# Side chains at the interface of a minibinder and a polyketide cyclase

The target was a polyketide cyclase from Gemmatimonadota.

Target sequence: MLRYEESIAIQRPVDDVFDYMQDIHREHEWQPNLREAEQIPVGEPGVGTVRRYVSEFMGKRFENVYINTVYEPSQKVAYKTAPDSDTQAVGEIIWESVEGGTKVTMRVEADLGGLLRFVPNSLVLSLARKELLETLGRLKAILETDG

Starting binder sequence: GMLDYDDLTPEEQEEYDALYREQIALFEAMSDEDVEEQARNMFAFARAVFGGDTSGPFAEYANRDKFSQDTLIIIQADADAIEEIAEERRRRRQ

Structure prediction before any mutation:
């Protein structure tokens, strides 16, 4: 079981950061390893909204189905994987309005399953944290250089 | 081949040092049995990545060019840290 959390400060209003991050059609812009993304049902997300993602990590293709368990616009989204996902995970994203912008925190607890079964757990954790930091950095750069 | 610390930029050296310290603390909390298992797997992984060894379970990773410099730093810091702890544990058993 991997546990990691990363935060970043973005100089944009919380509603703008939230709306960008929740736009599934633009998620590939800040998540470079994302290969496929689909939301069911279409439209405004909520509790029970499903997002199917195909992404790449350490040369392996992961298909995960995420189900929202909490949906509080511009405050908090929590989710868990469906049982047949390649990863078993729970996670949350927290947005906080702070002086000068928004603090975004992403927290993950995950078991990456048999695709990386023999890879040392410490290495998987280190690489997963690196990917999350790179993802958050890209998000910040896009939102702060939006012109 | 393995990364040479003296060839790293100051920023890369700082990253390596921070990762190494974090991994030492993590591995010091592990049982002797878990340390031995992790050391075996990490050595096999590092030999594939840095040495091109295709004889083990990590043959698909036996190409250093598939990994960015930042990723290679992470791999090496993990490998160096687990080897230090494993050797320390072995010395205590002699």
């Amino acid at each position: 079981m991997l546990r990691y959390e990363e935060s970043i400060a973005i100089q944009r209003p919380v509603d703008d950061v939230f709306d960008y991050m929740q736009d599934i059609h633009r998620e590939h812009e800040w998540q470079p390893n994302l290969r496929e993304a689909e939301q069911i049902p279409v439209g405004e997300p909520g509790v029970g909204t499903v997002r199917r993602y195909v992404s790449e990590f350490m040369g392996k293709r992961f298909e995960n189905v995420y189900i929202n368990t909490v949906y509080e616009p511009s405050q908090k989204v929590a989710y868990k994987t469906a049982p047949d996902s390649d990863t078993q995970a729970v996670g949350e994203i927290i947005w906080e309005s702070v002086e000068g912008g928004t603090k975004v925190t992403m927290r993950v607890e995950a078991d990456l399953g048999g695709l990386l079964r023999f890879v040392p757990n410490s290495l998987v954790l280190s690489l997963a944290r690196k990917e999350l930091l790179e993802t958050l950095g890209r998000l910040k750069a896009i939102l702060e250089t939006d012109g | 081949g393995m990364l040479d610390y003296d060839d790293l930029t100051p920023e890369e050296q700082e990253e390596y040092d921070a990762l190494y310290r974090e991994q030492i603390a993590l591995f010091e909390a592990m049982s002797d049995e878990d340390v031995e298992e992790q050391a075996r797997n990490m050595f096999a992984f590092a030999r594939a990545v840095f040495g091109g060894d295709t004889s083990g379970p990590f043959a698909e990773y036996a190409n250093r060019d598939k990994f960015s410099q930042d990723t290679l730093i992470i791999i090496q810091a993990d490998a160096d840290a687990i080897e230090e702890i494993a050797e320390e544990r072995r010395r205590r058993r002699q």

All structures and outcomes here were computed, and none has been tested by experiment.

## The binder's loop and first helix

The first mutant carried E60N, in a loop where binder E60 formed a salt bridge with target K60. The predicted verdict was reduced binding relative to the starting design, which remained the reference. N60 only grazed the lysine, and binder Q38 lost its hydrogen bond to target S122. The shorter, neutral amide probably could not replace the charge pairing.

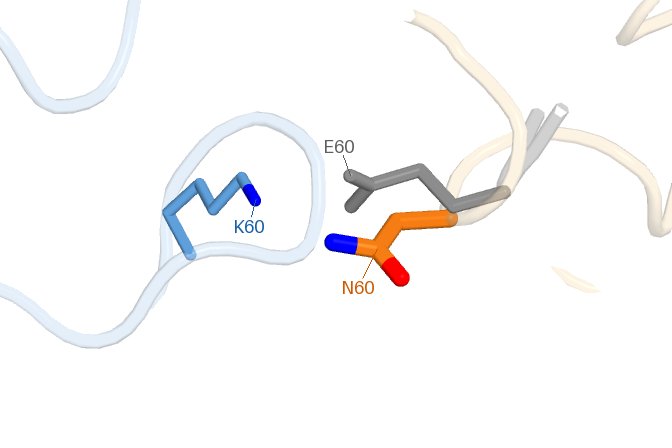
E60N beside target K60, with the old side chain in gray, the new one in orange and target residues in blue. Here and below, any dashes link polar atoms that lie close in one sampled model; a bond that most other predictions lack is treated as absent in the text.

Next, Y61R replaced a loop tyrosine that hydrogen-bonded to the backbone of target M58. Predicted binding was greatly diminished, and the mutant could not be placed reliably on the target. A flexible cation may be a poor substitute for an aromatic ring near target K60, L116 and V119.

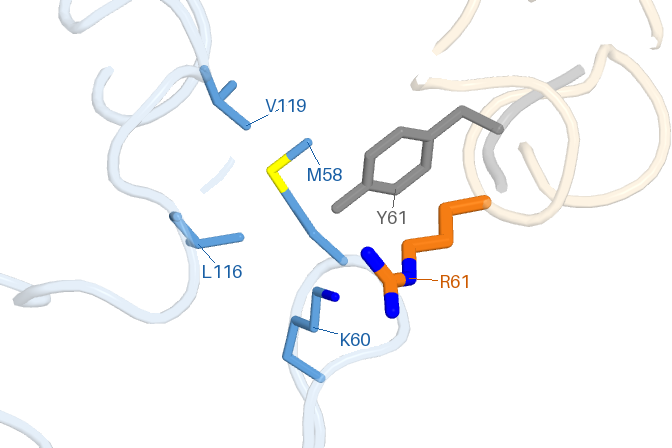
Y61R laid onto the reference pose, with target M58, K60, L116 and V119.

E22R reversed a charge in the first helix, where binder E22 paired with target R129. The modelled complex bound about as tightly as the reference, which was kept. R22 lay near the like charge of R129 but hydrogen-bonded to target S126, while binder Q23 and D78 each lost a hydrogen bond. The new bond may have partly offset these costs.

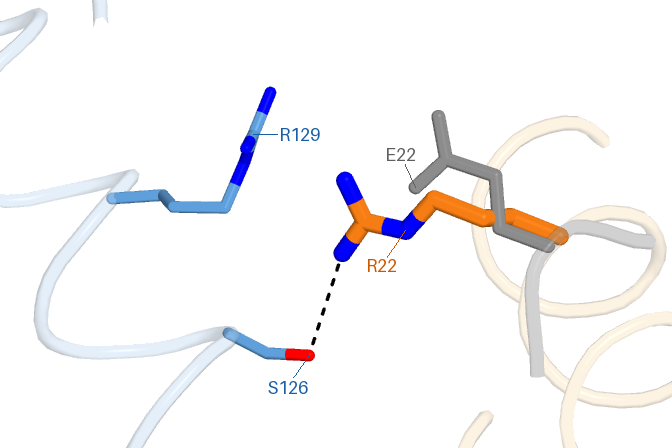
E22R with target S126 and R129.

E22D shortened the same salt-bridging side chain while keeping its charge. Computed binding was weaker. D22 made no lasting contact with the target, and contacts in the binder's loop were rearranged. Taken with E22R, this suggested that reach mattered more here than the sign of the charge.

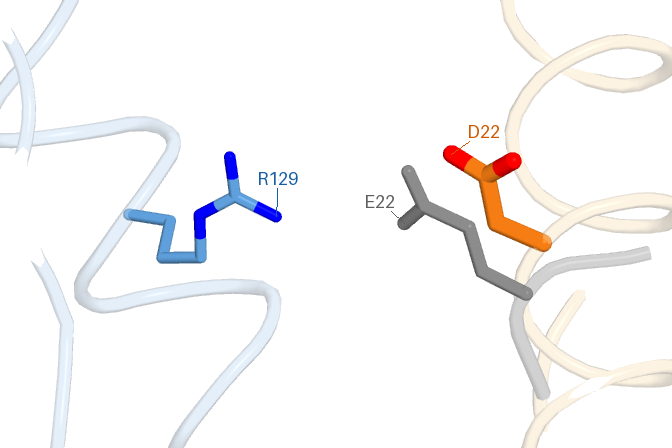
E22D with target R129.

Q23E charged the neighboring glutamine, which hydrogen-bonded to target S126. Predicted affinity turned out higher, and this mutant became the reference. E23 kept the bond, although binder Q38 stopped packing against target P120. A carboxylate may accept the serine's hydrogen bond more strongly than an amide does, but no added contact accounted for the gain.

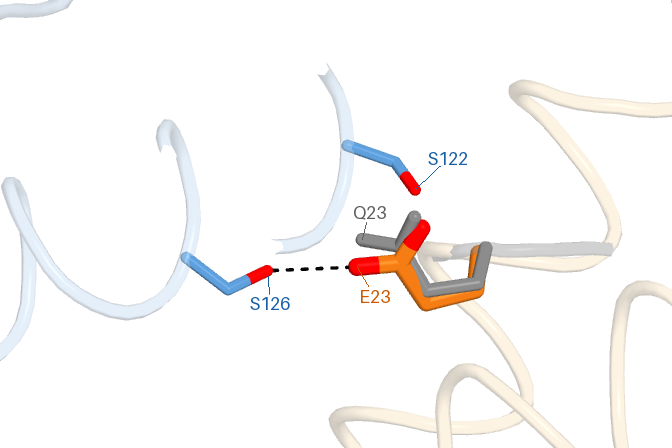
Q23E with target S122 and S126.

## Around the target's helix and nearby loops

T71D altered the binder's third helix, where T71 lightly brushed target L127 and K130. The predicted verdict was reduced binding, and the mutation was dropped. D71 formed a salt bridge with K130, hydrogen-bonded to target S126 and packed against target L123, but the binder shifted. Binder E37 and Q38 gained contacts, while E23, F27 and M42 lost theirs with target S126, S122 and L123, respectively. The new pose apparently gave up more than it gained.

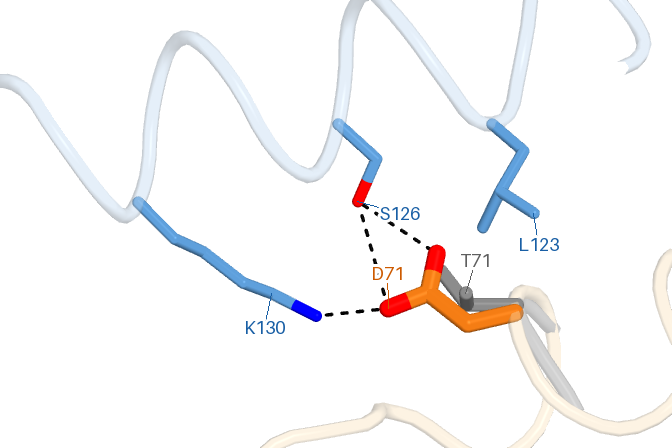
T71D with target L123, S126 and K130, the old binder laid onto the new pose.

Y61H put a smaller ring in place of the tyrosine that bonded to the backbone of target M58. Modelled binding was sharply diminished, and no dependable pose emerged. Like arginine, histidine probably failed to reproduce tyrosine's combination of a broad ring and a distant hydroxyl.

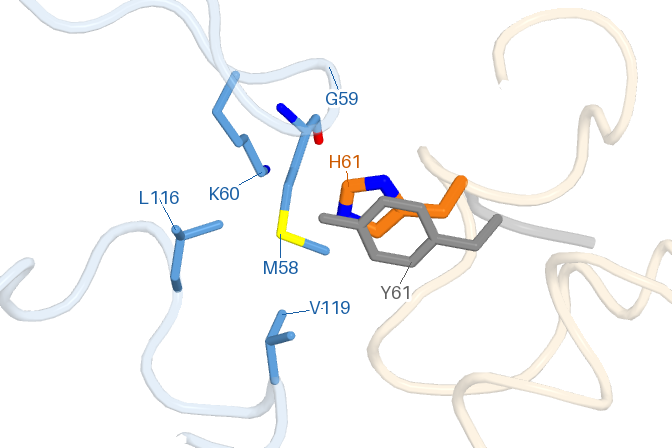
Y61H with target M58, G59, K60, L116 and V119.

L26Q made a first-helix residue polar where it had only skimmed target S122. The complex was predicted to bind about as tightly as the reference, and the mutation was not kept. Q26 was equally marginal to the interface, which may explain the tolerance, and binder Q38 regained its packing against target P120.

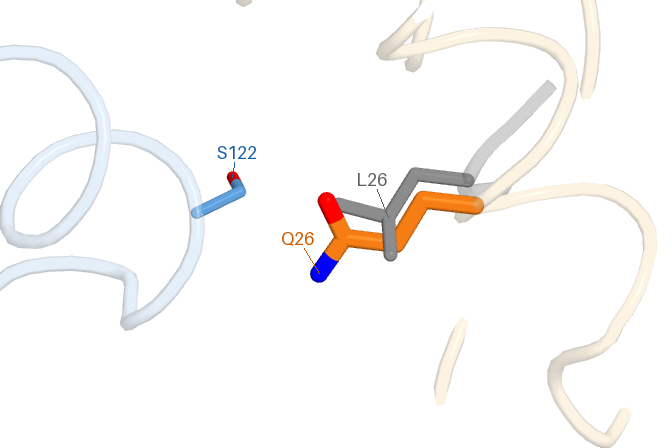
L26Q with target S122.

Q38W placed a bulky ring in the second helix, where binder Q38 hydrogen-bonded to target S122. The computation gave much weaker binding, with no trustworthy placement. Tryptophan probably forfeited that bond and may have crowded the target's P120 to S122 stretch.

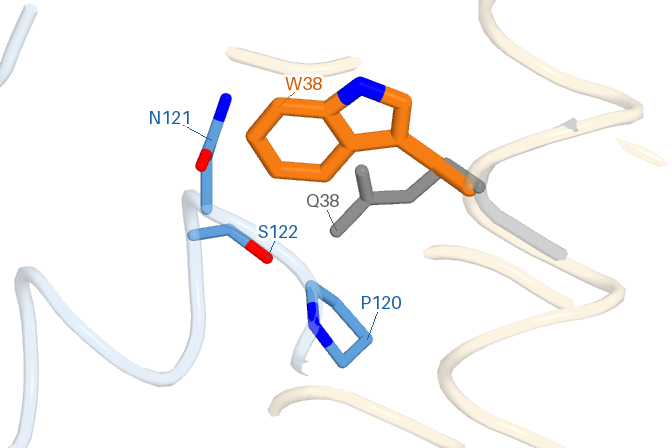
Q38W laid onto the reference pose, with target P120, N121 and S122.

E22I exchanged the glutamate paired with target R129 for a branched hydrocarbon. Predicted affinity was far lower, and the pose became uncertain. Isoleucine has neither the length nor the polar tip shared by glutamate and arginine, so it presumably could engage neither R129 nor target S126.

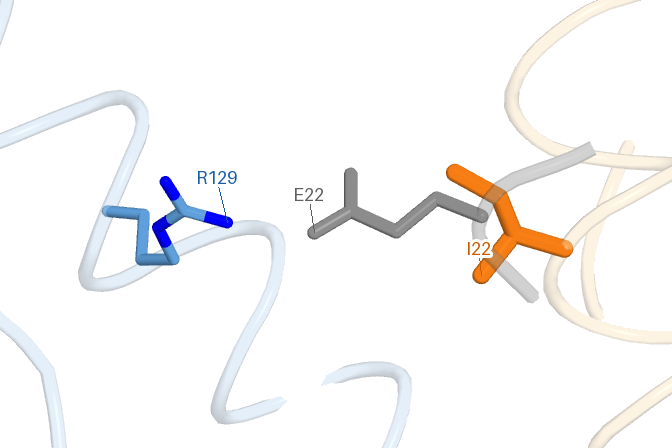
E22I with target R129.

## The surface from target S122 to L127

D78H changed a third-helix aspartate that hydrogen-bonded to target S122 and the backbone of target L123, and also packed against that leucine. The predicted verdict was greatly improved binding, making the Q23E/D78H mutant the reference. H78 packed against target S122, L123 and S126 and hydrogen-bonded to S126. Binder E23 switched its bond from S126 to S122, while binder N41 and F45 gained packing and F27 and F58 lost some. The imidazole probably suited this mixed surface by covering the leucine while still bonding to a serine.

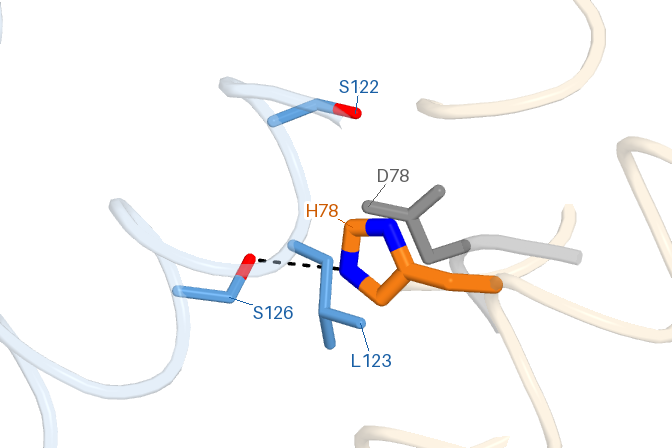
D78H with target S122, L123 and S126.

L26K introduced a positive charge where the binder's leucine still only skimmed target S122. Predicted binding was severely diminished. K26 found no stable partner. Despite some gains elsewhere, binder N41 lost its packing and backbone hydrogen bond with target F118, and binder F58 left target L115. Why so peripheral a mutation had these distant effects was unclear.

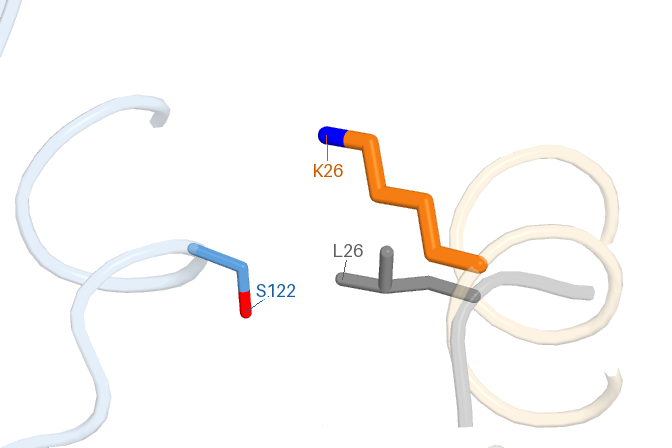
L26K with target S122.

T71D was then made in the reference containing H78, where binder T71 packed against target L127. The modelled complex bound more tightly, and this mutant became the reference. D71 kept that packing, without the salt bridge seen earlier. Binder K66 gained a salt bridge with target E56, binder I74 packed against target S126, and binder Y61 traded packing on target M58 for target K60. The benefit seemed indirect, and H78 may have steadied a pose that could accommodate the aspartate.

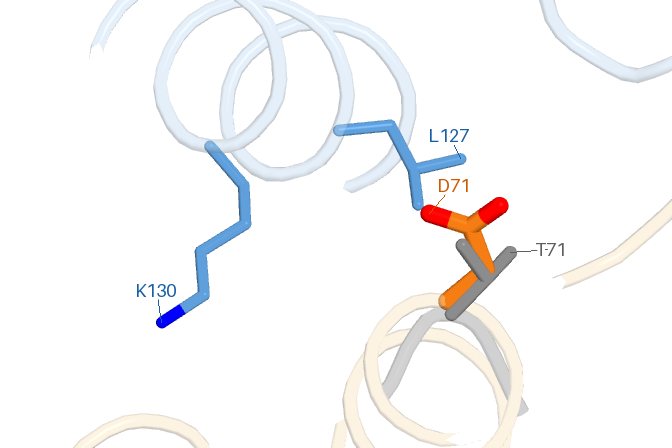
T71D with target L127 and K130.

## The hydrophobic patch and its margins

F45Y added a hydroxyl to the second-helix phenylalanine that packed against target M58, V119 and L123. Computed binding was far weaker, with no reliable docking arrangement. These nonpolar side chains probably offered the hydroxyl neither room nor a good hydrogen-bonding partner.

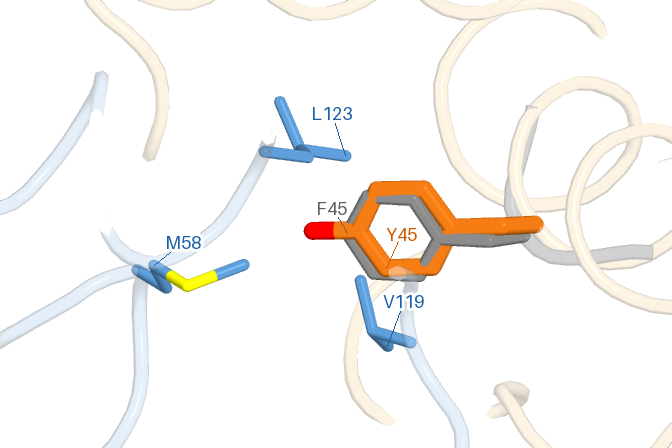
F45Y laid onto the reference pose, with target M58, V119 and L123.

P57G replaced a proline in the binder's loop that made only glancing contact with target L115. Predicted affinity fell steeply, and the binder's position was left in doubt. So slight a contact could hardly explain this. Glycine may instead have loosened the loop that presents binder F58, E60 and Y61.

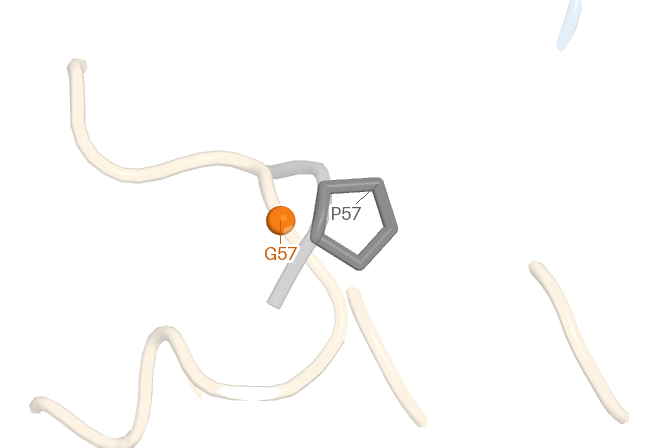
P57G laid onto the reference pose, with no target residue close enough to be drawn.

Y61H was made again, now with the binder's tyrosine packed against target K60, L115 and L116. The predicted verdict was greatly reduced binding, once more without a credible pose. The smaller, more polar ring probably covered these side chains poorly, consistent with the earlier substitutions at this position.

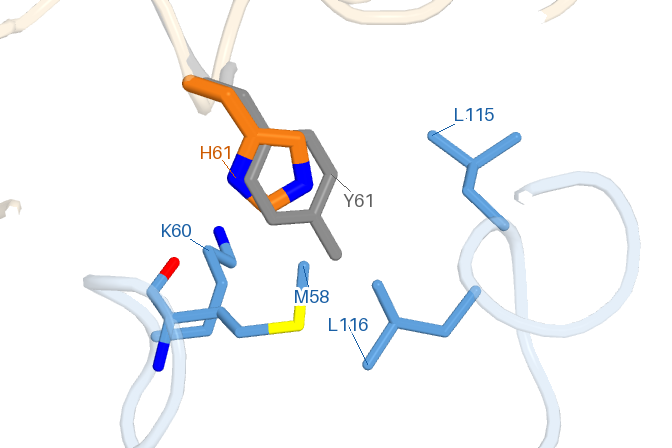
Y61H laid onto the reference pose, with target M58, K60, L115 and L116.

L26M substituted an unbranched hydrophobic side chain for the leucine at the fringe of target S122. Modelled binding was strongly diminished, and no convincing pose was found. The contacts did not explain this. Glutamine had been tolerated before D78H, whereas lysine and methionine were tested after it, so the position's sensitivity may have depended on the background.

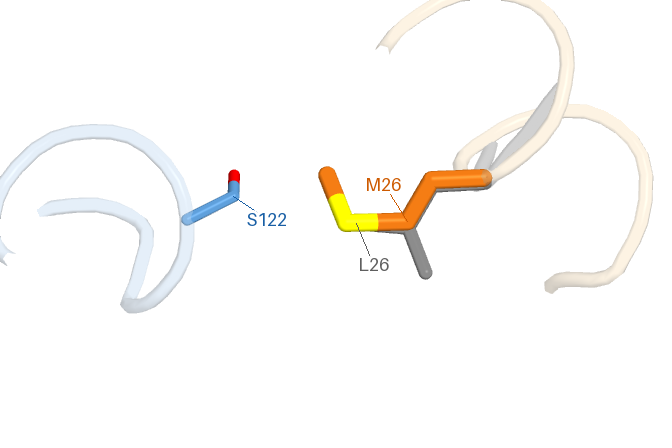
L26M laid onto the reference pose, with target S122.

## What the target asks of a binder

The best design combined Q23E, D78H and T71D. It had a confidently modelled interface and was predicted to bind far better than the starting design.

Final binder sequence: GMLDYDDLTPEEQEEYDALYREEIALFEAMSDEDVEEQARNMFAFARAVFGGDTSGPFAEYANRDKFSQDDLIIIQAHADAIEEIAEERRRRRQ

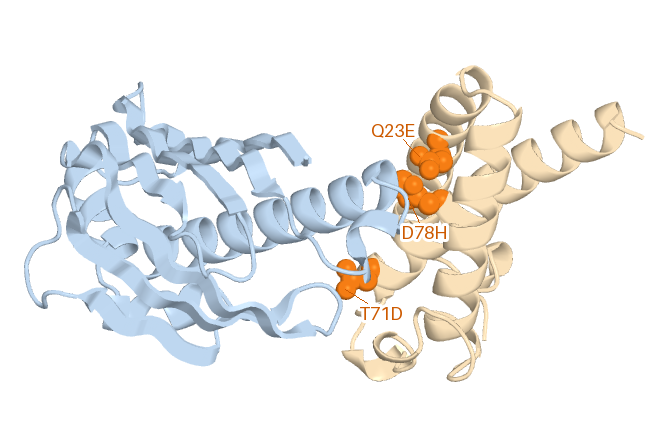
The whole final complex, with the target in pale blue, the binder in pale orange and the side chains that differ from the start as orange spheres.

The predictions favored nonpolar cover for the target's hydrophobic patch. Binder F45 lay against target M58, V119 and L123, and binder Y61 against target K60, L115 and L116. Binder M42, F58, F67, I74, I75 and I82 extended the packing, although they were never varied.

Along the target's helix, the predictions favored histidine at binder position 78, packing and bonding at target S126, and glutamate at 23, bonding to target S122. Aspartate at 71 helped only once H78 was present. Binder position 22 preferred a long polar side chain, and position 60 preferred glutamate to asparagine opposite target K60. Binder E15 and K66 added untested salt bridges to target K130 and E56.

The predictions argued against a hydroxyl on binder F45, histidine or arginine at 61, tryptophan at 38, and aspartate or isoleucine at 22. They also favored keeping binder P57 and L26, whose slight contacts with the target did not make them safe to change.